# Editing a nanobody against YoeB

The target, the putative mRNA interferase YoeB from Bacteroidota: MIFEIDYTFEALEDIEKLKNTGNKVVLKKLFSLIQELKHHPETGTGKPERLKHYQQNTWSRRIDKKNRLVYLIDGTKIVVTILGAYGHYGDK

The starting binder, a 116-residue nanobody: QLQLVESGGGLVQAGGSMRLSCAASGTVVVPLMGWHRQAPGKQRELVAKISGGRIKYDDSVKGRFTISRDNTKNTVYLQMNSLKVEDTAVYYCAAISVGRGFDLYWGQGTQVTVSS

Here is the predicted structure of the unmutated complex.
Amino acid sequence: MIFEIDYTFEALEDIEKLKNTGNKVVLKKLFSLIQELKHHPETGTGKPERLKHYQQNTWSRRIDKKNRLVYLIDGTKIVVTILGAYGHYGDK
Amino acid sequence: QLQLVESGGGLVQAGGSMRLSCAASGTVVVPLMGWHRQAPGKQRELVAKISGGRIKYDDSVKGRFTISRDNTKNTVYLQMNSLKVEDTAVYYCAAISVGRGFDLYWGQGTQVTVSS
């Protein structure tokens, strides 16, 4: 089963911020995590964690010490929606 | 890796309509497409963008412009109705591709001139 990856506007802005830092290691980790989400969105690297504060099936993974990848899993439509990728999404 | 081919544009009278299109060529996933414009002496500004089912318009065009996308052709459209002289600008297609990286691409721009 291969999930389609969808992006919110905020997620795209966050990824641009990460790219603009010039830290290629962080950007590589981000895209590695996104590749895992296509195949196994609930398991893998970056300490996958369900965020219980949200009613929808929302998860996070660690990109590095400062940054989290936050995403929504829709198992019915087989879509993962990236919600944020810069800082700690919940602190906004 | 990604080429943007814009079409449409030209001269139109105020109150008229015009449709722009922009086709993205290549094999990469293109999650975001949209339109920006740059009027003489001004900075380039967002007009409209689309990602998945999400659409955002600049307030100055809301209700007059409609963005749409044909995902099978990776083509974005901008229907511009009730055109005003203030809409005169070079309109640029923009796209974000996803492959091994995350890249923003711009088209060459197409002139839209609205005469009174």
């Amino acid at each position: 089963m291969i999930f389609e990856i969808d992006y919110t506007f905020e997620a795209l802005e966050d990824i641009e911020k990460l790219k603009n830092t010039g830290n290629k290691v962080v950007l590589k980790k981000l895209f590695s995590l996104i590749q895992e989400l296509k195949h196994h969105p609930e398991t893998g690297t970056g300490k996958p964690e369900r965020l219980k504060h949200y009613q929808q099936n929302t998860w996070s993974r660690r990109i590095d010490k400062k940054n989290r990848l936050v995403y929504l899993i829709d198992g019915t439509k087989i879509v993962v929606t990236i919600l944020g990728a810069y800082g700690h999404y919940g602190d906004k | 890796q990604l080429q943007l081919v814009e079409s449409g544009g030209g001269l139109v009278q105020a109150g008229g309509s015009m449709r722009l299109s922009c086709a993205a060529s290549g094999t990469v996933v293109v999650p975001l497409m949209g339109w920006h414009r740059q009027a003489p002496g001004k900075q380039r500004e967002l007009v409209a963008k689309i990602s998945g089912g999400r659409i955002k318009y600049d307030d100055s065009v809301k209700g007059r412009f409609t963005i749409s996308r044909d995902n099978t052709k990776n083509t974005v459209y901008l229907q511009m109705n009730s055109l005003k002289v203030e809409d005169t600008a070079v309109y640029y297609c923009a796209a974000i591709s996803v492959g091994r990286g995350f890249d923003l691409y711009w088209g060459q721009g197409t002139q839209v001139t609205v005469s009174s």

The site combines a strand carrying target Asp6 and Tyr7 with a helical surface, where hydrophobic Phe9, Leu12, Ile15 and Phe31 lie beside charged Glu16 and Lys19. The binder's CDR1 and CDR2 loops gather around target Tyr7 and Phe9, while CDR3 reaches across the helices. Numbering runs sequentially along each chain and follows no antibody scheme. Residues belong to the binder unless marked as the target's.

Every structure and binding verdict here is a computed prediction, with no measurement behind it. Each variant is compared with the incumbent, the best design so far.

## Ser51→Ala

Q: What is Ser51→Ala likely to do to binding?

A: Likely nothing. Ser51 in CDR2 hydrogen-bonds to the backbone of target Tyr7 and rests against target Phe9. Alanine loses the bond but keeps the packing, which suggests the hydroxyl is dispensable. The starting design remains the incumbent.

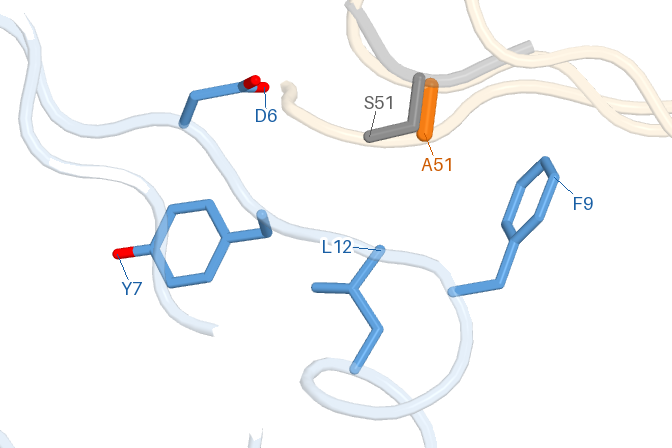
Ser51→Ala near target Tyr7 and Phe9, with the old side chain gray, the new one orange and target residues blue. Only one of the repeated predictions is pictured each time, with dashes for its possible hydrogen bonds; some don't hold up in repeat predictions, and the text doesn't count them.

## Lys49→Gln/Ser51→Met/Arg100→Tyr/Phe102→Leu

Q: How is binding affected by Lys49→Gln/Ser51→Met/Arg100→Tyr/Phe102→Leu?

A: Very negatively, by prediction. In the incumbent, Lys49 and Ser51 lie against target Phe9. In CDR3, Arg100 grazes target Phe31, and Phe102 meets target Ile15 and Lys19. The variant cannot be placed reliably, and no single edit can be blamed.

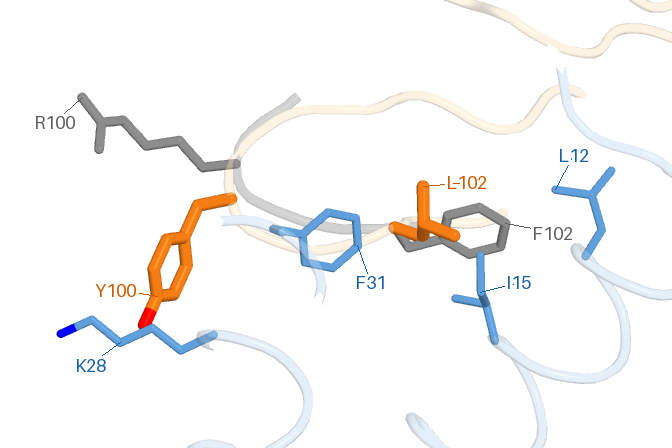
Phe102→Leu and Arg100→Tyr with target Leu12, Ile15, Lys28 and Phe31.

## Leu32→Val

Q: Leu32→Val: good idea or bad idea for binding?

A: Bad idea; predicted binding drops sharply. Leu32 in CDR1 nestles against target Phe9 and Leu12, and with valine no dependable pose emerges. Valine is also hydrophobic, but it is shorter and branches nearer the backbone, so reach and shape probably matter here.

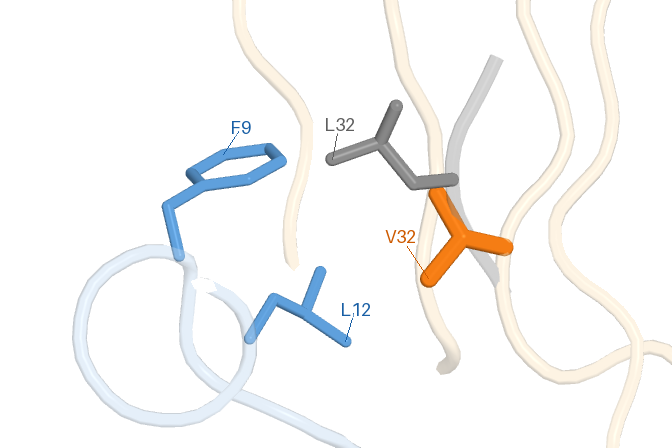
Leu32→Val beside target Phe9 and Leu12.

## Ser51→Ala/Arg54→Tyr/Ile55→Thr/Phe102→Leu

Q: What is your call on Ser51→Ala/Arg54→Tyr/Ile55→Thr/Phe102→Leu: keep, cut or indifferent?

A: Cut; modelled binding is far worse, and the pose is uncertain. Arg54 in CDR2 forms a salt bridge with target Asp6 that tyrosine cannot make, and leucine removes the ring resting on target Ile15. These are plausible suspects, since Ser51→Ala alone is neutral and Ile55 only brushes target Phe9.

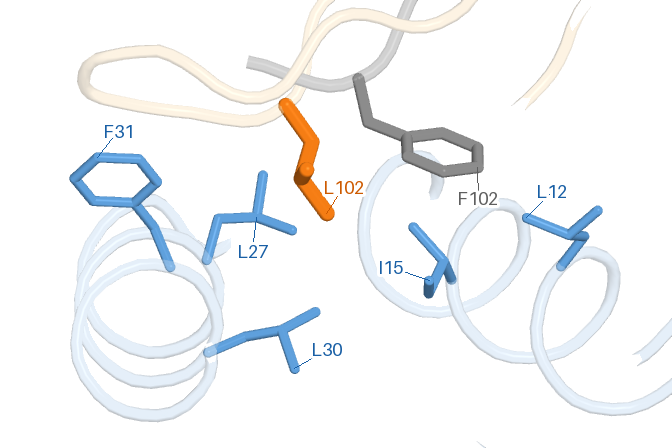
Phe102→Leu among target Ile15, Leu27, Leu30 and Phe31.

## Pro31→Phe/Arg54→Thr/Phe102→Ile/Asp103→Glu

Q: Is Pro31→Phe/Arg54→Thr/Phe102→Ile/Asp103→Glu likely to hurt the interaction?

A: Yes, it is predicted to hurt badly. The edits add bulk where Pro31 in CDR1 meets target Tyr7, remove the charge paired with target Asp6, replace the ring on target Ile15 and lengthen an acid skimming target Lys19. With no trustworthy pose, their effects cannot be separated.

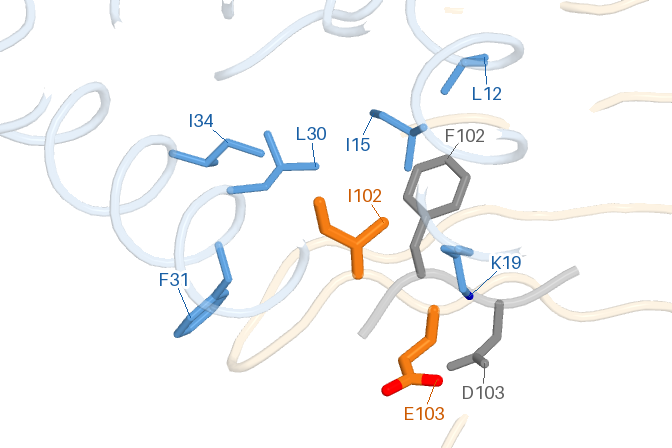
Phe102→Ile and Asp103→Glu near target Ile15, Lys19 and Phe31.

## Leu104→Arg

Q: Does the Leu104→Arg variant bind less well than the incumbent?

A: No, it is predicted to bind far better. Leu104 in CDR3 has no lasting contact with the target, whereas arginine forms a salt bridge with target Glu16. The gain probably comes from giving an idle position a charged partner. This variant becomes the incumbent.

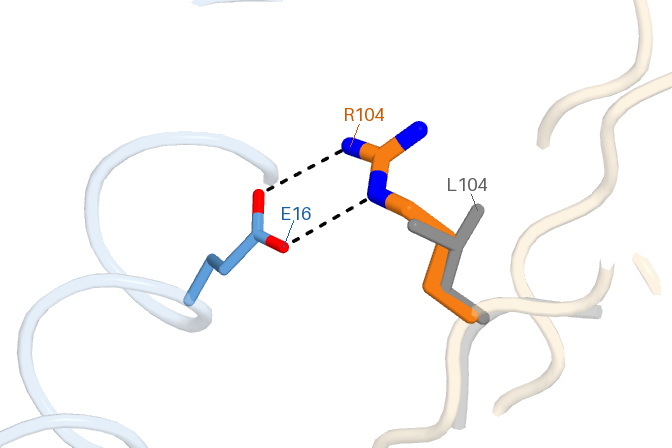
Leu104→Arg with target Glu16.

## Pro31→Tyr/Ser51→Ile/Arg54→Leu/Ile96→Leu

Q: What is Pro31→Tyr/Ser51→Ile/Arg54→Leu/Ile96→Leu likely to do to binding?

A: Likely diminish it greatly, and the modelled pose is unreliable. The incumbent's Arg54 bonds to both target Asp6 and the target Tyr7 backbone, which a leucine side chain cannot do. Larger residues at 31 and 51 may also crowd that strand, while Ile96 in CDR3 has only a faint contact with target Leu12 to lose.

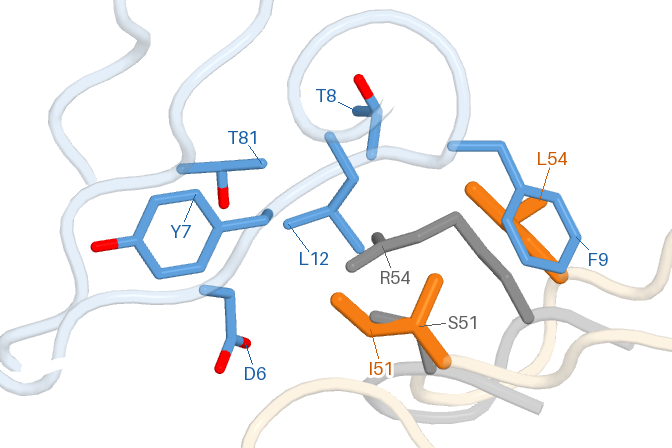
Arg54→Leu and Ser51→Ile beside target Asp6, Tyr7, Thr8 and Phe9.

## Ser51→Tyr

Q: How is binding affected by Ser51→Tyr?

A: Negatively, with a large predicted loss. Serine fits against target Phe9 and the target Tyr7 backbone, but the tyrosine variant finds no convincing placement. Since alanine is tolerated, the likely trouble is lack of room for a ring.

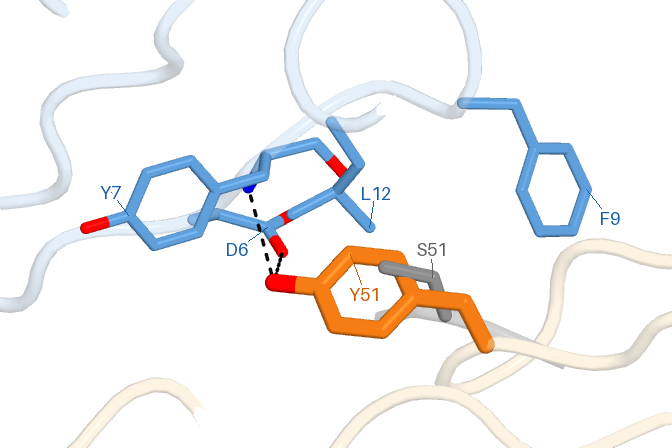
Ser51→Tyr near target Asp6, Tyr7, Phe9 and Leu12.

## Lys56→Tyr

Q: Is Lys56→Tyr a good idea or a bad one for binding?

A: Neither, really; predicted binding holds steady. Both side chains lean on target Phe9 from CDR2, so lysine's hydrocarbon stem apparently serves as well as a ring. Lys56 stays.

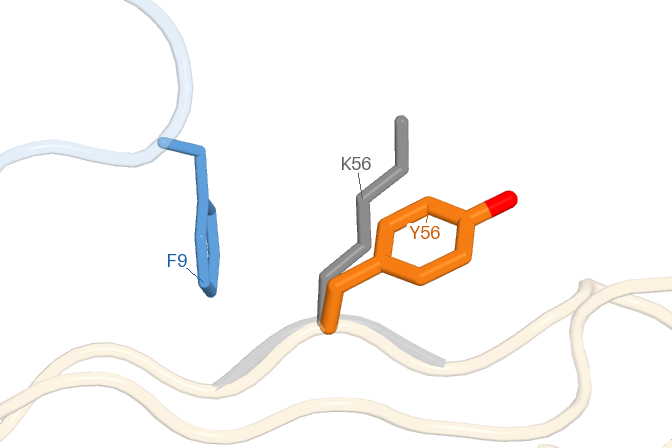
Lys56→Tyr beside target Phe9.

## Ser51→Ala alongside Arg104

Q: Keep, cut or indifferent on Ser51→Ala, now that Arg104 is present?

A: Indifferent; computed binding is flat. Alanine again gives up the hydrogen bond to target Tyr7 and holds on to target Phe9. Small size seems to count for more than that bond. The incumbent retains serine.

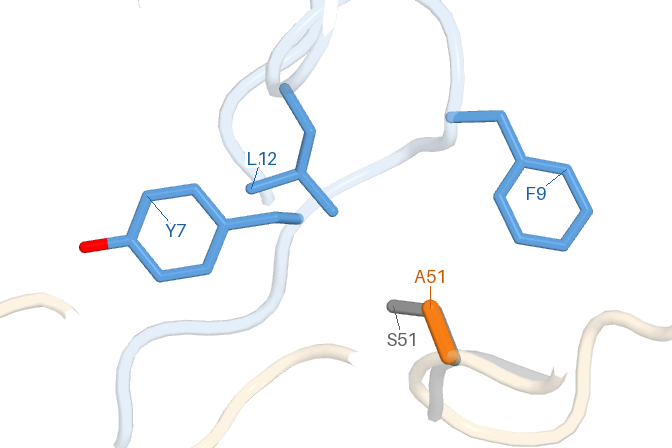
Ser51→Ala with target Tyr7, Phe9 and Leu12.

## Lys49→Tyr

Q: Would you expect Lys49→Tyr to hurt the interaction?

A: Yes, the predicted damage is large. In this incumbent, Lys49 in CDR2 touches target Phe9 and forms a salt bridge with target Glu13. Tyrosine preserves only the packing, so the lost charge may be responsible, although the ring's bulk could contribute.

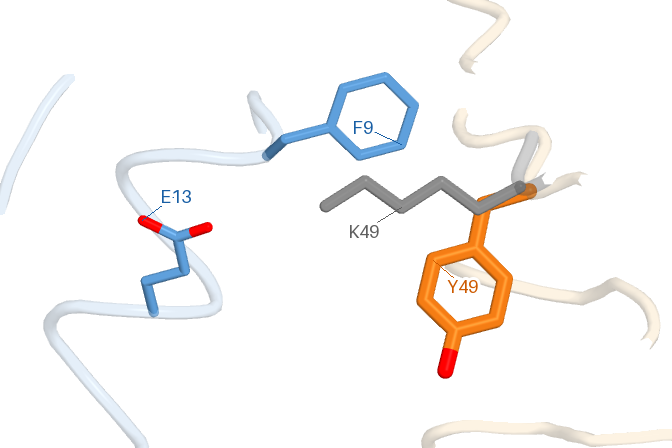
Lys49→Tyr with target Phe9 and Glu13.

## Pro31→Ala/Ile55→Thr/Arg100→Pro/Arg104→Asp

Q: Does the Pro31→Ala/Ile55→Thr/Arg100→Pro/Arg104→Asp variant bind less well than the incumbent?

A: No, it is modelled to bind better, and all four edits carry forward. Ala31 still meets target Tyr7, and Thr55 remains marginal. Pro100 settles on target Phe31, where Arg100 has no stable contact. Asp104 trades the salt bridge with target Glu16 for one with target Lys19, despite sitting near the glutamate's like charge.

Elsewhere, Phe102 leaves target Glu16 and gains target Leu30 and Ile34, Ser51 slips off target Phe9, and Asp103 loses its bridge to target Lys19. Better hydrophobic seating of CDR3 may outweigh the losses, but no edit can take the credit alone.

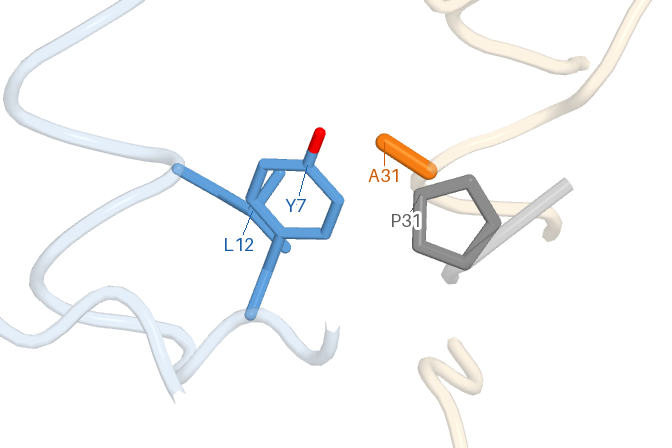
Pro31→Ala near target Tyr7 and Leu12.

## Ser51→Asp/Arg54→Tyr/Ile96→Leu/Phe102→Val

Q: What is Ser51→Asp/Arg54→Tyr/Ile96→Leu/Phe102→Val likely to do to binding?

A: Diminish it severely, according to the prediction, which yields no settled pose. The edits remove a positive partner for target Asp6 and add an acid nearby. Valine is also probably too small to span target Ile15, Leu30, Phe31 and Ile34 as Phe102 does. Each edit's share is unknown.

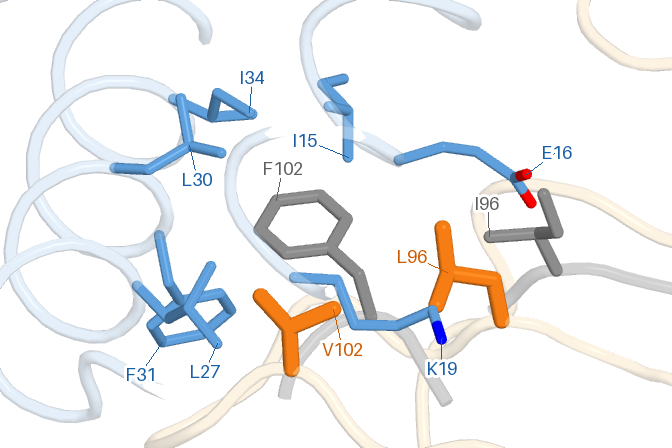
Phe102→Val and Ile96→Leu with target Ile15, Glu16, Lys19 and Phe31.

## Phe102→Gln

Q: How is binding affected by Phe102→Gln?

A: Negatively, in the model. Polar glutamine keeps none of the ring's contacts with the target helices, and the backbone hydrogen bond to target Lys19 goes too. The pose shifts, and Asp103 replaces Asp104 as that lysine's partner. Phe102 appears to anchor the loop in a hydrophobic patch.

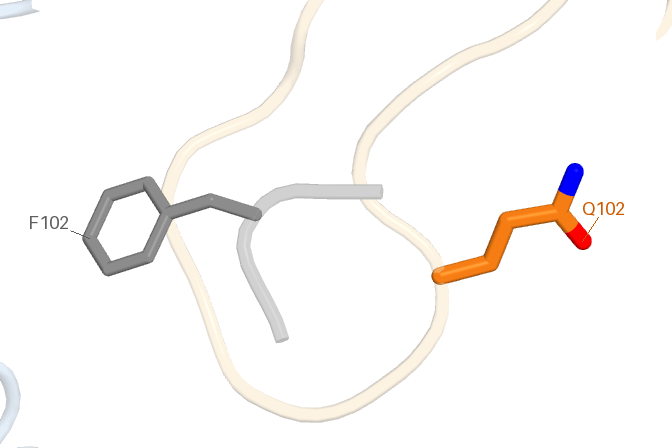
Phe102→Gln, with the old binder laid onto the new pose.

## Ile96→Leu

Q: Ile96→Leu: good idea or bad idea for binding?

A: Good idea; predicted affinity rises, giving a new incumbent. Isoleucine hardly reaches target Glu16 and Lys19, whereas leucine packs against the lysine. Phe102 now does so too, although Ser51 loses its hydrogen bond to target Tyr7. Moving the branch outward probably suits the lysine's hydrocarbon stem. Two earlier losing variants contain this edit, so a group's result says little about each member.

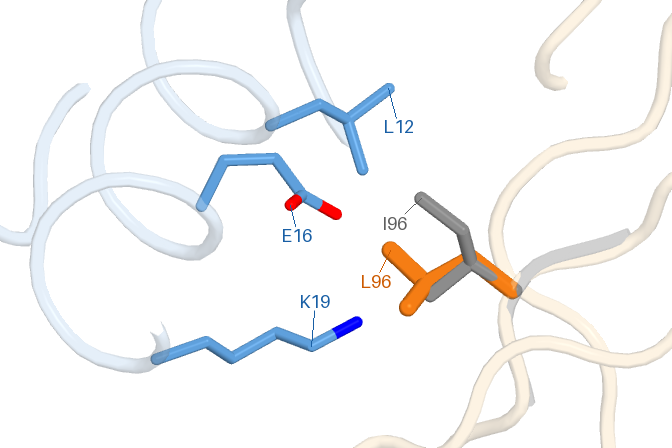
Ile96→Leu near target Leu12, Glu16 and Lys19.

## Ala31→Val

Q: What is your call on Ala31→Val: keep, cut or indifferent?

A: Cut; expected binding worsens. Valine keeps target Tyr7 and adds target Leu12, but neighbouring Leu32 comes off target Phe9. The extra bulk may cost a more valuable contact than it creates.

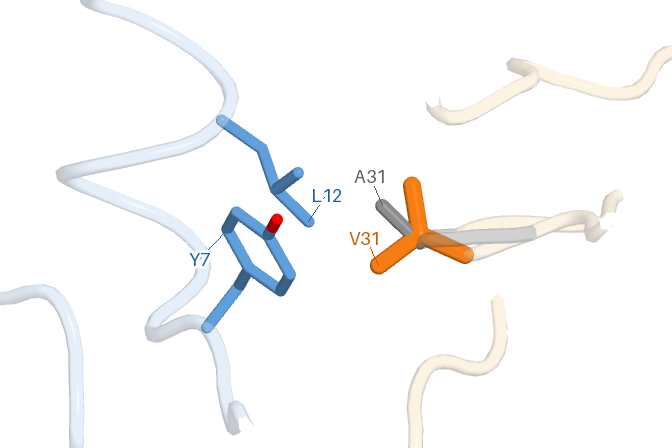
Ala31→Val beside target Tyr7 and Leu12.

## Ala31→Gly

Q: Is Ala31→Gly likely to hurt the interaction?

A: Yes, it is predicted to hurt. Without the methyl group, position 31 loses target Tyr7, and Val98 in CDR3 also parts from target Phe31. Ser51 regains target Tyr7 and Phe9, apparently without compensating. Glycine may offer too little surface and too much flexibility.

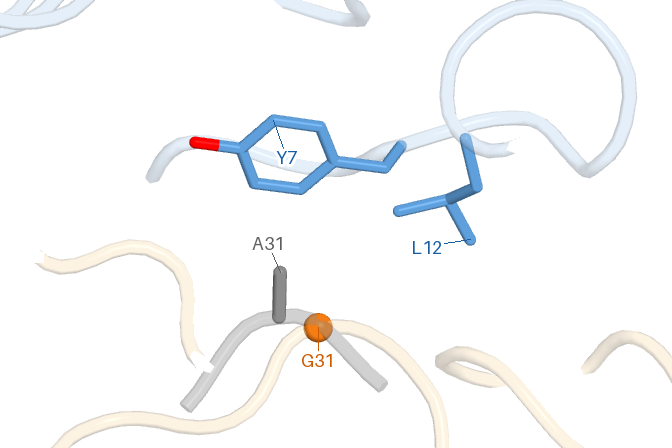
Ala31→Gly beside target Tyr7 and Leu12.

## Pro100→Phe

Q: Does the Pro100→Phe variant bind less well than the incumbent?

A: Yes, less well by prediction. Phenylalanine lies against target Lys28 instead of target Phe31, and Leu32 loses target Phe9. Proline's compact, rigid ring may hold CDR3 in a shape that suits the whole interface.

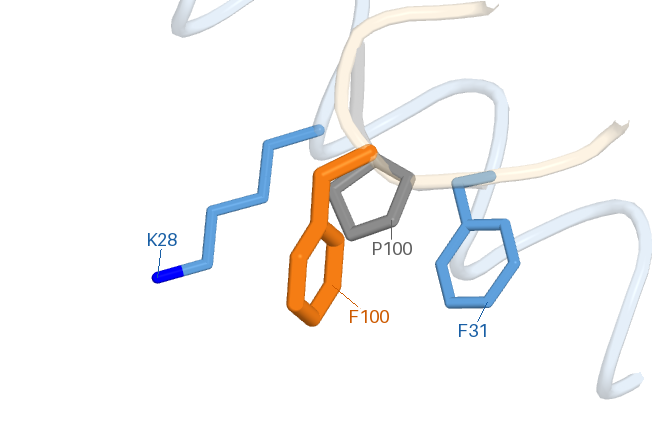
Pro100→Phe with target Lys28 and Phe31.

## Leu96→Tyr

Q: What is Leu96→Tyr likely to do to binding?

A: It is expected to diminish it. Tyrosine meets target Leu12 in place of target Lys19. Val98 exchanges target Phe31 for Ile15, and Phe102 loses target Ile34. Ser51 recovers its contacts and Asp104 escapes the like charge of target Glu16, but the disturbed CDR3 packing seems to matter more.

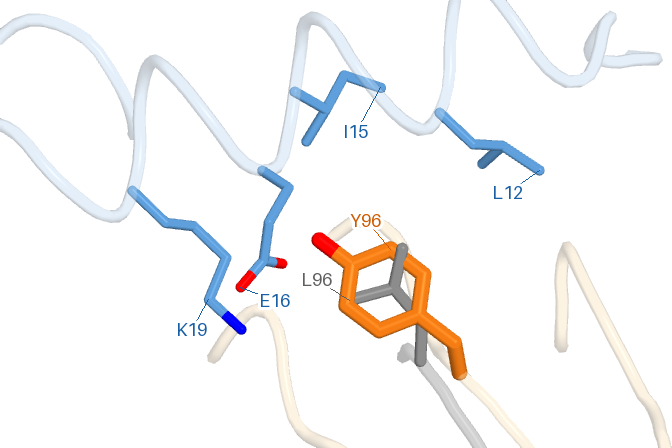
Leu96→Tyr among target Leu12, Ile15, Glu16 and Lys19.

## The resulting design and what YoeB asks of a binder

The best design overall carries Pro31→Ala/Ile55→Thr/Ile96→Leu/Arg100→Pro/Leu104→Asp. It is predicted to bind far better than the start, and its interface is modelled with confidence.

Its sequence: QLQLVESGGGLVQAGGSMRLSCAASGTVVVALMGWHRQAPGKQRELVAKISGGRTKYDDSVKGRFTISRDNTKNTVYLQMNSLKVEDTAVYYCAALSVGPGFDDYWGQGTQVTVSS

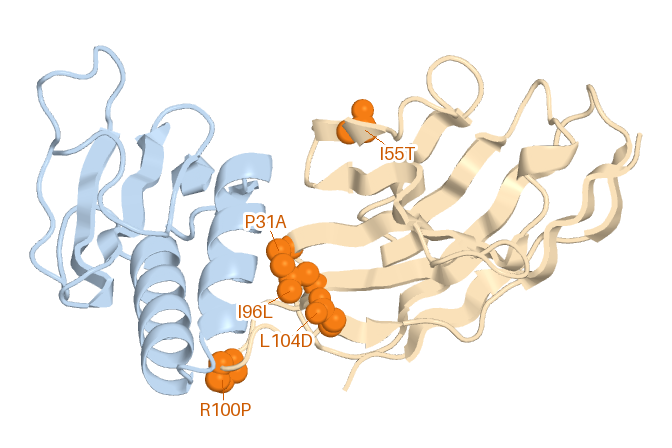
The whole final complex, with the target pale blue, the binder pale orange and side chains that differ from the start as orange spheres.

Around target Asp6, Tyr7 and Phe9, the predictions favor a small side chain at 31, with alanine ahead of valine and glycine. They also favor leucine at 32, lysine at 49, and serine or alanine at 51, while position 56 accepts lysine or tyrosine. Arg54 looks worth keeping for its salt bridge and hydrogen bond, though it is never edited alone.

On the target helices, they favor Phe102 in the hydrophobic patch, Leu96 against target Lys19, and Val98 and Pro100 on target Phe31. Position 104 seems to suit a charged residue, with arginine pairing with target Glu16 or aspartate with target Lys19, although aspartate is introduced only alongside other edits.

They argue against tyrosine at 49, 51 or 96, phenylalanine at 100, valine at 32 and polar glutamine at 102. On this surface, a side chain that fits without disturbing its neighbours is generally predicted to do better than a bulkier one.